# Substitutions in a nanobody designed against a PqqD family protein

The target was a PqqD family protein from unclassified Sorangiineae, or possibly one domain of it.

Target sequence: MGIDADGRVLIAQNVHVREFDGELVILDLAKGDYFGINEIGARLWRGLEMGKSCAELARDLATEYDADPGLLLADLVALTDDFIAKGLVVPRASTG

Starting nanobody, numbered sequentially along the chain: DVQLVESGGGLVQAGGSLGLSCAASGTLDNIYSVGWYRQAPGKQREMVATSASDGTINYADSAKGRFTISRDNAKNTVYLQMNSLKPEDTAVYYCNYVIRLRKSLFRLYWGQGTQVTVSS

All structures and outcomes were computed, so each verdict rests on a prediction rather than a laboratory measurement.

## Ser104His

Ser104, in the nanobody's CDR3 loop, was hydrogen-bonded to target Asn38, both backbone to backbone and through a further bond. With histidine in its place, predicted affinity increased, and the variant became the running best. His104 preserved that bonding and added packing against target Asn38, Ile40 and Leu79. Its polar ring probably covered helical surface that serine was too small to reach.

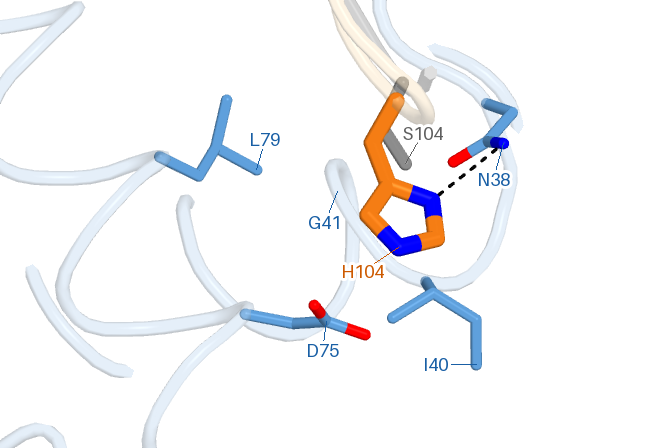
Ser104His near target Asn38, Ile40 and Leu79, with the old side chain in gray, the new one in orange and target residues in blue. Each close-up shows one of several predicted models, with close polar atoms joined by dashes; some don't hold up in repeat predictions, and the text doesn't count them.

## His104Arg + Leu105Ala

This variant replaced His104 and its neighbor Leu105, which lay against target Phe35, Leu79 and Asp82. It underperformed the running best by a wide margin in silico, and no reliable binding arrangement emerged. Alanine may have left a hydrophobic space unfilled, or arginine may have fitted poorly where the ring had been; the effects could not be separated.

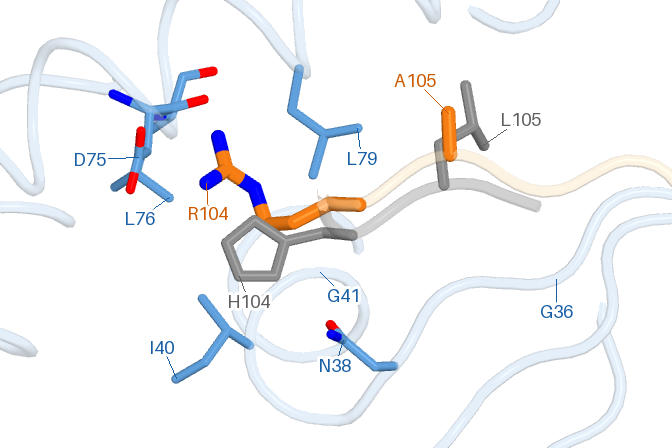
His104Arg + Leu105Ala overlaid on the earlier design's pose, near target Asn38, Ile40 and Leu79.

## Arg107Lys

Nanobody Arg107 packed against target Asp33 and Phe35 and formed a salt bridge with Asp33. Lysine left predicted affinity essentially unchanged and was not adopted. It reproduced all these contacts, suggesting that a positive charge on a long, flexible chain was sufficient here.

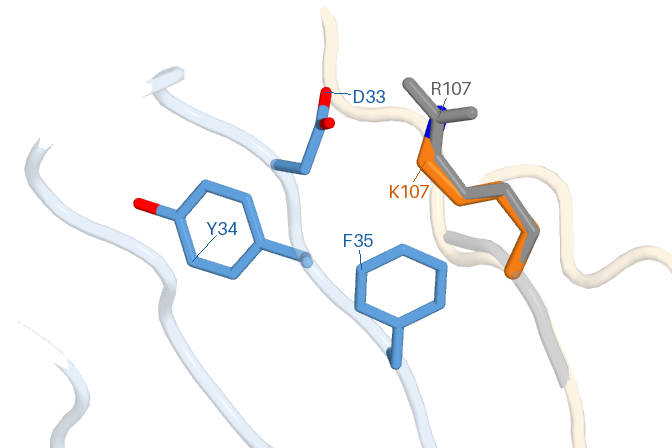
Arg107Lys beside target Asp33, Tyr34 and Phe35.

## His104Thr + Leu105Arg

His104, which contacted target Asn38, Ile40 and Leu79, became threonine, while Leu105, beside target Phe35, Leu79 and Asp82, became arginine. Predicted affinity decreased sharply, and the nanobody could not be placed with confidence. Plausible causes were threonine's short reach and the cost of putting a charge into a largely hydrophobic site, even with Asp82 nearby.

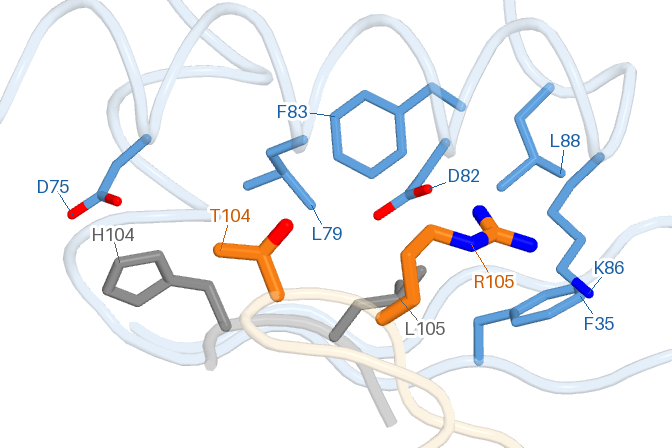
His104Thr + Leu105Arg superimposed on the earlier design's pose, near target Phe35, Leu79, Asp82 and Phe83.

## Leu105Tyr + Arg107Asn

Both replaced residues touched target Phe35, and Arg107 also paired with target Asp33. In silico, the variant greatly underperformed the running best. Its position on the target was uncertain. Tyrosine may have crowded the leucine site, and the short, neutral asparagine could not form a salt bridge, but neither substitution was tested alone.

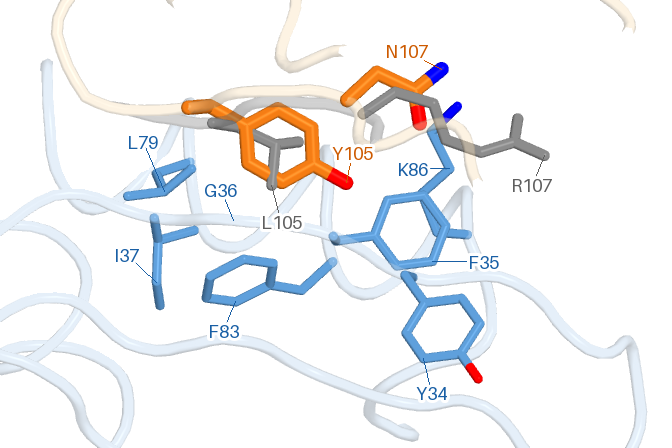
Leu105Tyr + Arg107Asn with target Tyr34, Phe35, Leu79 and Phe83.

## Leu105Met

Here Leu105 alone, wedged among target Phe35, Leu79 and Asp82, was exchanged for another hydrophobic residue. Predicted affinity decreased. Met105 retained Phe35 and Leu79, lost Asp82 and reached target Ile37 and Phe83. The new contacts brought no net benefit, perhaps because leucine's branched shape fitted better than a flexible, unbranched chain.

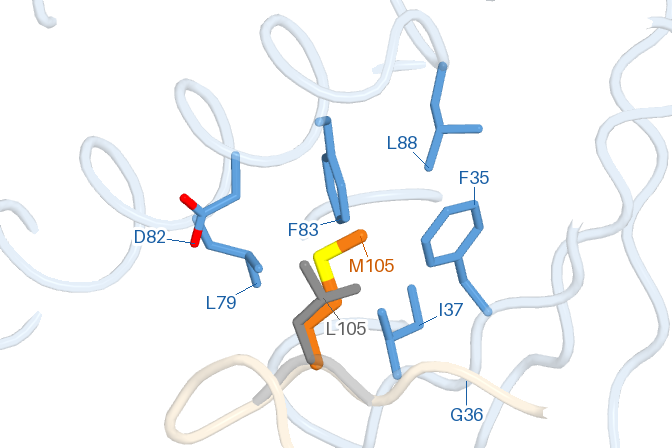
Leu105Met among target Phe35, Ile37, Leu79, Asp82 and Phe83.

## Leu108Val

Nanobody Leu108 rested on Val25, Tyr34 and Phe35 in the target's strands and made a backbone hydrogen bond with Tyr34. Shortening it to valine caused a large decrease in predicted affinity. No dependable model of the complex resulted. Valine, which branches closer to the backbone, probably could not span this hydrophobic patch.

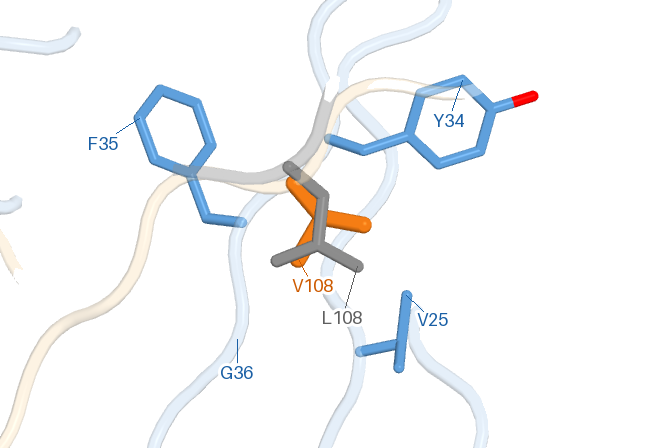
Leu108Val next to target Val25, Tyr34 and Phe35.

## Arg107Trp

Tryptophan replaced Arg107, the nanobody residue that lay along target Phe35 and neutralized target Asp33. The variant underperformed severely in silico and gave no trustworthy pose. Since lysine had been tolerated, the likely causes were the missing positive charge and the bulk of the rigid rings.

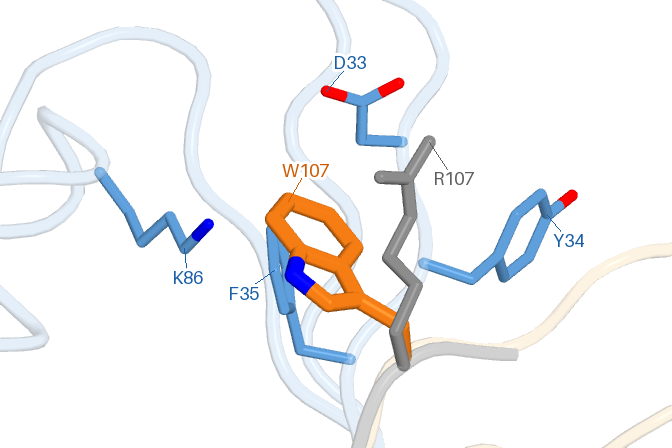
Arg107Trp laid onto the earlier design's pose, near target Asp33, Tyr34 and Phe35.

## Phe106Leu

Nanobody Phe106 covered target Gly36, and the two backbones shared a hydrogen bond. With leucine, predicted affinity decreased steeply. Both interactions persisted, so the contacts did not explain the loss. Glycine has no side chain and leaves a strand's surface exposed, which a flat phenyl ring may have covered more effectively.

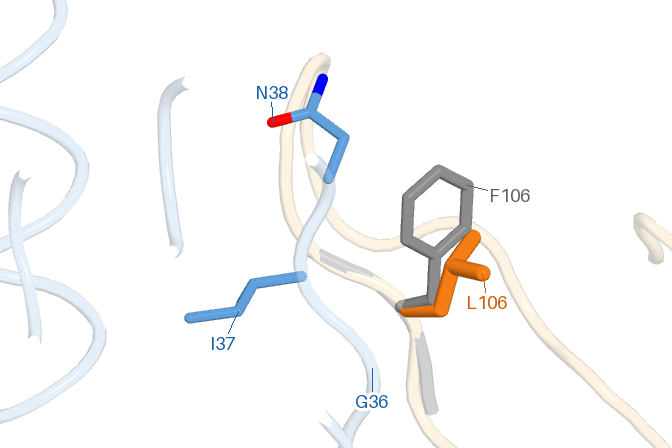
Phe106Leu beside target Gly36, Ile37 and Asn38.

## Lys103Asp

This substitution reversed the charge of nanobody Lys103, which formed a salt bridge with Asp75 on a target helix. The running best outperformed the variant in silico. Asp103 only grazed target Asn38, and a new hydrogen bond from nanobody Arg107 to the backbone of target Tyr34 did not compensate. The lost salt bridge, possibly compounded by repulsion between the aspartates, was the likely cause.

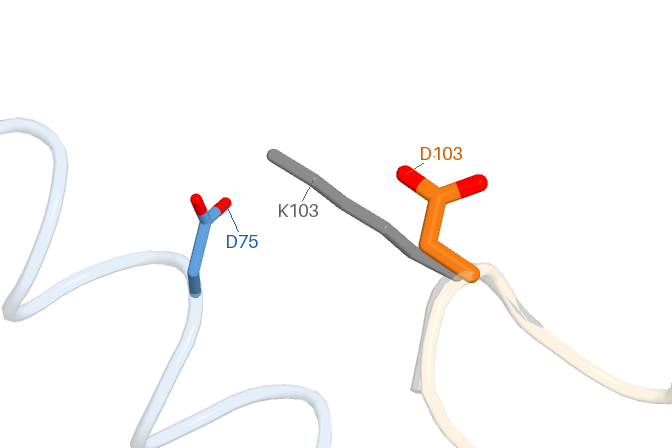
Lys103Asp near target Asp75.

## Leu101Phe

Leu101 of the nanobody, which packed against target Phe35, was enlarged to phenylalanine. A large decrease in predicted affinity followed, and the binding geometry became uncertain. Although two aromatic rings can pack well, there may have been too little room for another ring here.

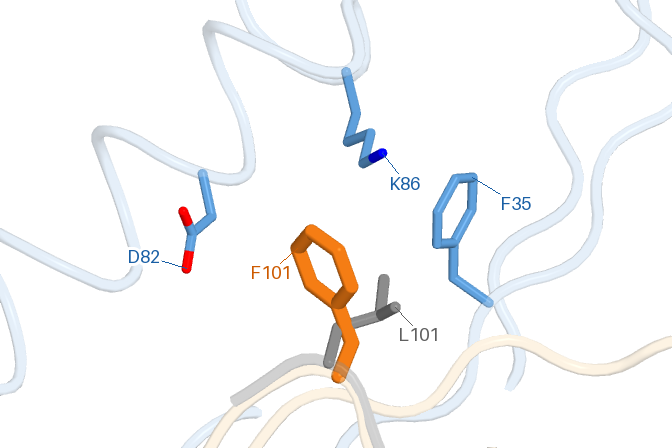
Leu101Phe with target Phe35, Asp82 and Lys86.

## Leu101Arg

The same leucine, in contact with target Phe35, was next changed to arginine. This variant also underperformed heavily in silico, with no credible placement on the target. Nearby target Lys86 may have repelled the new charge. Together, the two substitutions suggested a preference for a compact, nonpolar side chain.

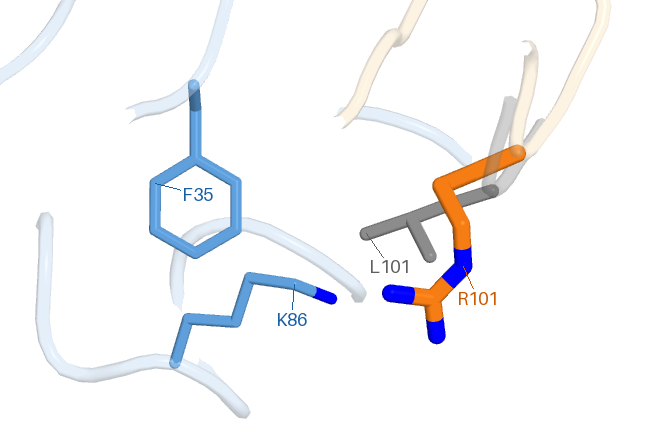
Leu101Arg near target Phe35 and Lys86.

## Phe106Ile + Arg107Gln

These substitutions replaced the ring over target Gly36 and the charge paired with target Asp33. Predicted affinity decreased. Ile106 kept the packing and backbone bond with Gly36, whereas Gln107 touched only target Phe35 and no longer engaged Asp33. Loss of the salt bridge, loss of the ring or both could have been responsible.

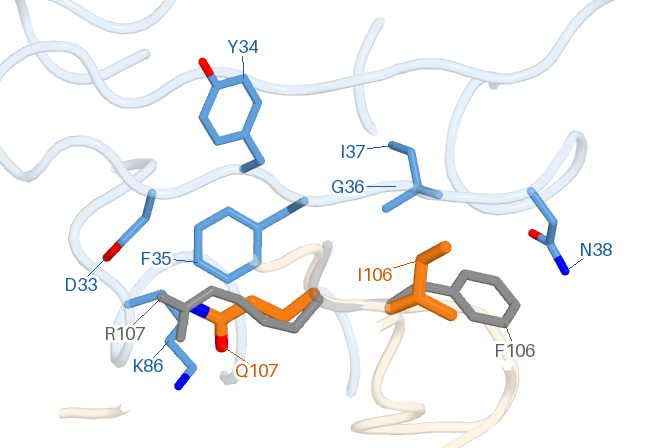
Phe106Ile + Arg107Gln alongside target Asp33, Phe35 and Gly36.

## His104Glu + Phe106Met

His104, against target Asn38, Ile40 and Leu79, was changed together with Phe106, over target Gly36. The combination underperformed in silico. Both backbone bonds survived, but Glu104 lost Ile40 and the additional hydrogen bond to Asn38, and Met106 no longer packed on Gly36. Nanobody Arg102 gained contact with target Ala78 and Leu79, while Leu105 traded target Asp82 for Ile37. These shifts apparently did not offset the removal of the two rings.

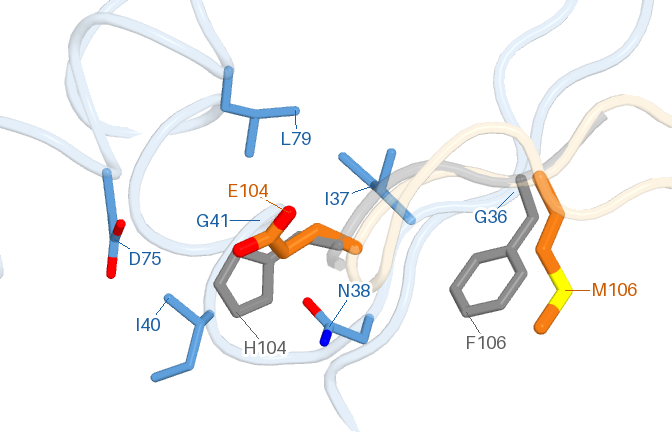
His104Glu + Phe106Met near target Gly36, Asn38, Ile40 and Leu79.

## Phe106Tyr + Leu108Met

This variant added a hydroxyl to the ring over target Gly36 and replaced the leucine lying on target Val25, Tyr34 and Phe35. Predicted affinity decreased greatly. Tyr106 kept its contacts and Met108 its backbone bond, but Met108 lost Phe35, and nanobody His104 lost target Leu79. The loop may have sat less snugly overall, although neither substitution could be singled out.

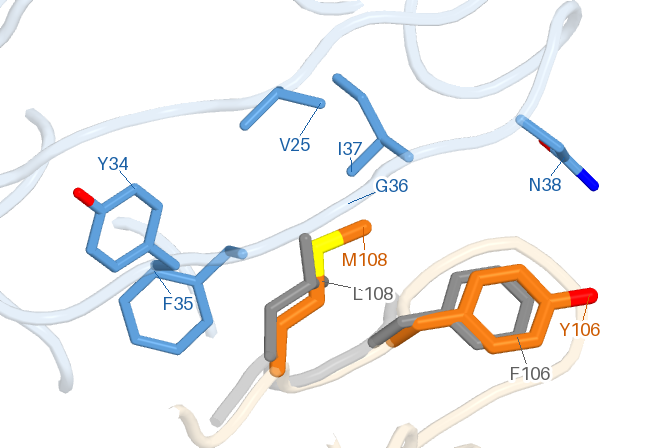
Phe106Tyr + Leu108Met with target Val25, Tyr34, Phe35 and Gly36.

## Ile31Val + Arg107Lys

Ile31, in the nanobody's CDR1, had no consistent contact with the target, while Arg107 engaged target Asp33 and Phe35. The double variant outperformed the running best in silico, and both substitutions were carried forward. Lys107 kept the salt bridge and packing, and Val31 likewise made no lasting contact. Because Arg107Lys alone had been neutral, Ile31Val appeared to make the difference, by itself or in concert with lysine. The contacts did not reveal how.

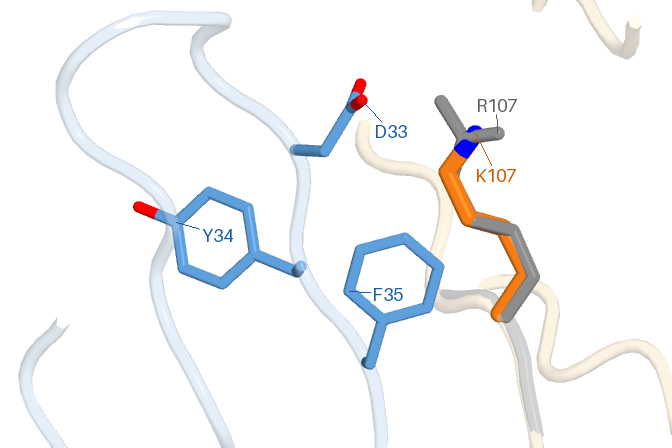
The Arg107Lys substitution of this variant, beside target Asp33, Tyr34 and Phe35.

## Arg102Gln

Nanobody Arg102 packed against Asp82 on a target helix and formed a salt bridge with it. With glutamine, predicted affinity increased, and the substitution was retained. Gln102 hydrogen-bonded to Asp82 instead, and nanobody Leu105 regained a contact with target Leu79 that had lapsed in the preceding running best. The smaller side chain may have let the loop settle against the helix while still giving Asp82 a polar partner.

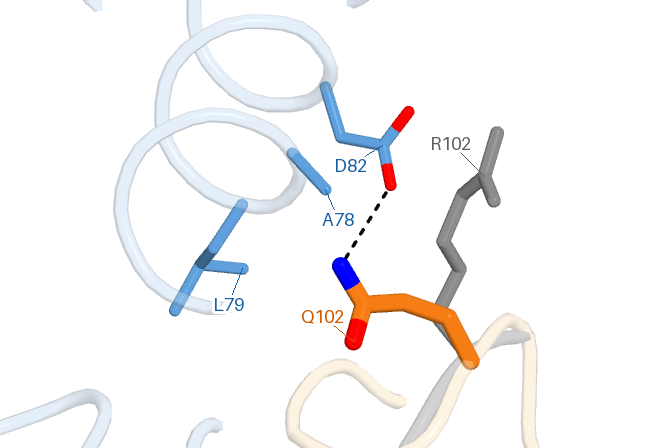
Arg102Gln near target Ala78, Leu79 and Asp82.

## The final design

The best design overall carried Ile31Val + Arg102Gln + Ser104His + Arg107Lys. It far outperformed the starting nanobody in silico, and its interface was predicted with confidence.

Final sequence: DVQLVESGGGLVQAGGSLGLSCAASGTLDNVYSVGWYRQAPGKQREMVATSASDGTINYADSAKGRFTISRDNAKNTVYLQMNSLKPEDTAVYYCNYVIRLQKHLFKLYWGQGTQVTVSS

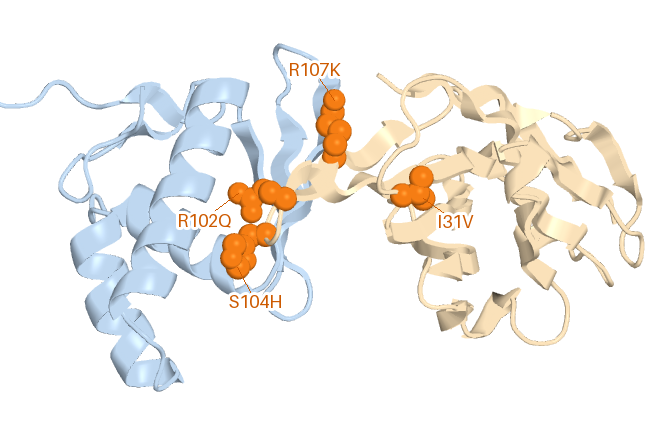
The final complex, with the target in pale blue, the nanobody in pale orange and the side chains that differ from the start as orange spheres.

## What the predictions favored against this target

CDR3 carried nearly all of the modelled interface. The backbones of nanobody residues 104, 106 and 108 hydrogen-bonded to those of target Asn38, Gly36 and Tyr34, respectively, and framework Trp110 added packing on Tyr34. The predictions favored leucine at nanobody positions 101, 105 and 108 around target Phe35, phenylalanine at 106 over Gly36, and histidine at 104, where a polar ring could bond to Asn38 and reach Ile40 and Leu79.

The target's aspartates differed in their preferred partners. Asp75 was best served by lysine at nanobody position 103, and Asp33 by lysine or arginine at 107, whereas a neutral glutamine at 102 suited Asp82 better than arginine did. Valine at 31 was favored alongside Lys107, despite lacking steady target contact.

The predictions argued against a bulky or charged residue at 101, a shorter one at 108, a negative charge at 103 and an uncharged residue at 107. Even conservative hydrophobic exchanges, such as Leu105Met and Phe106Leu, lowered predicted affinity, suggesting that this surface required the right side-chain shape as well as nonpolar character.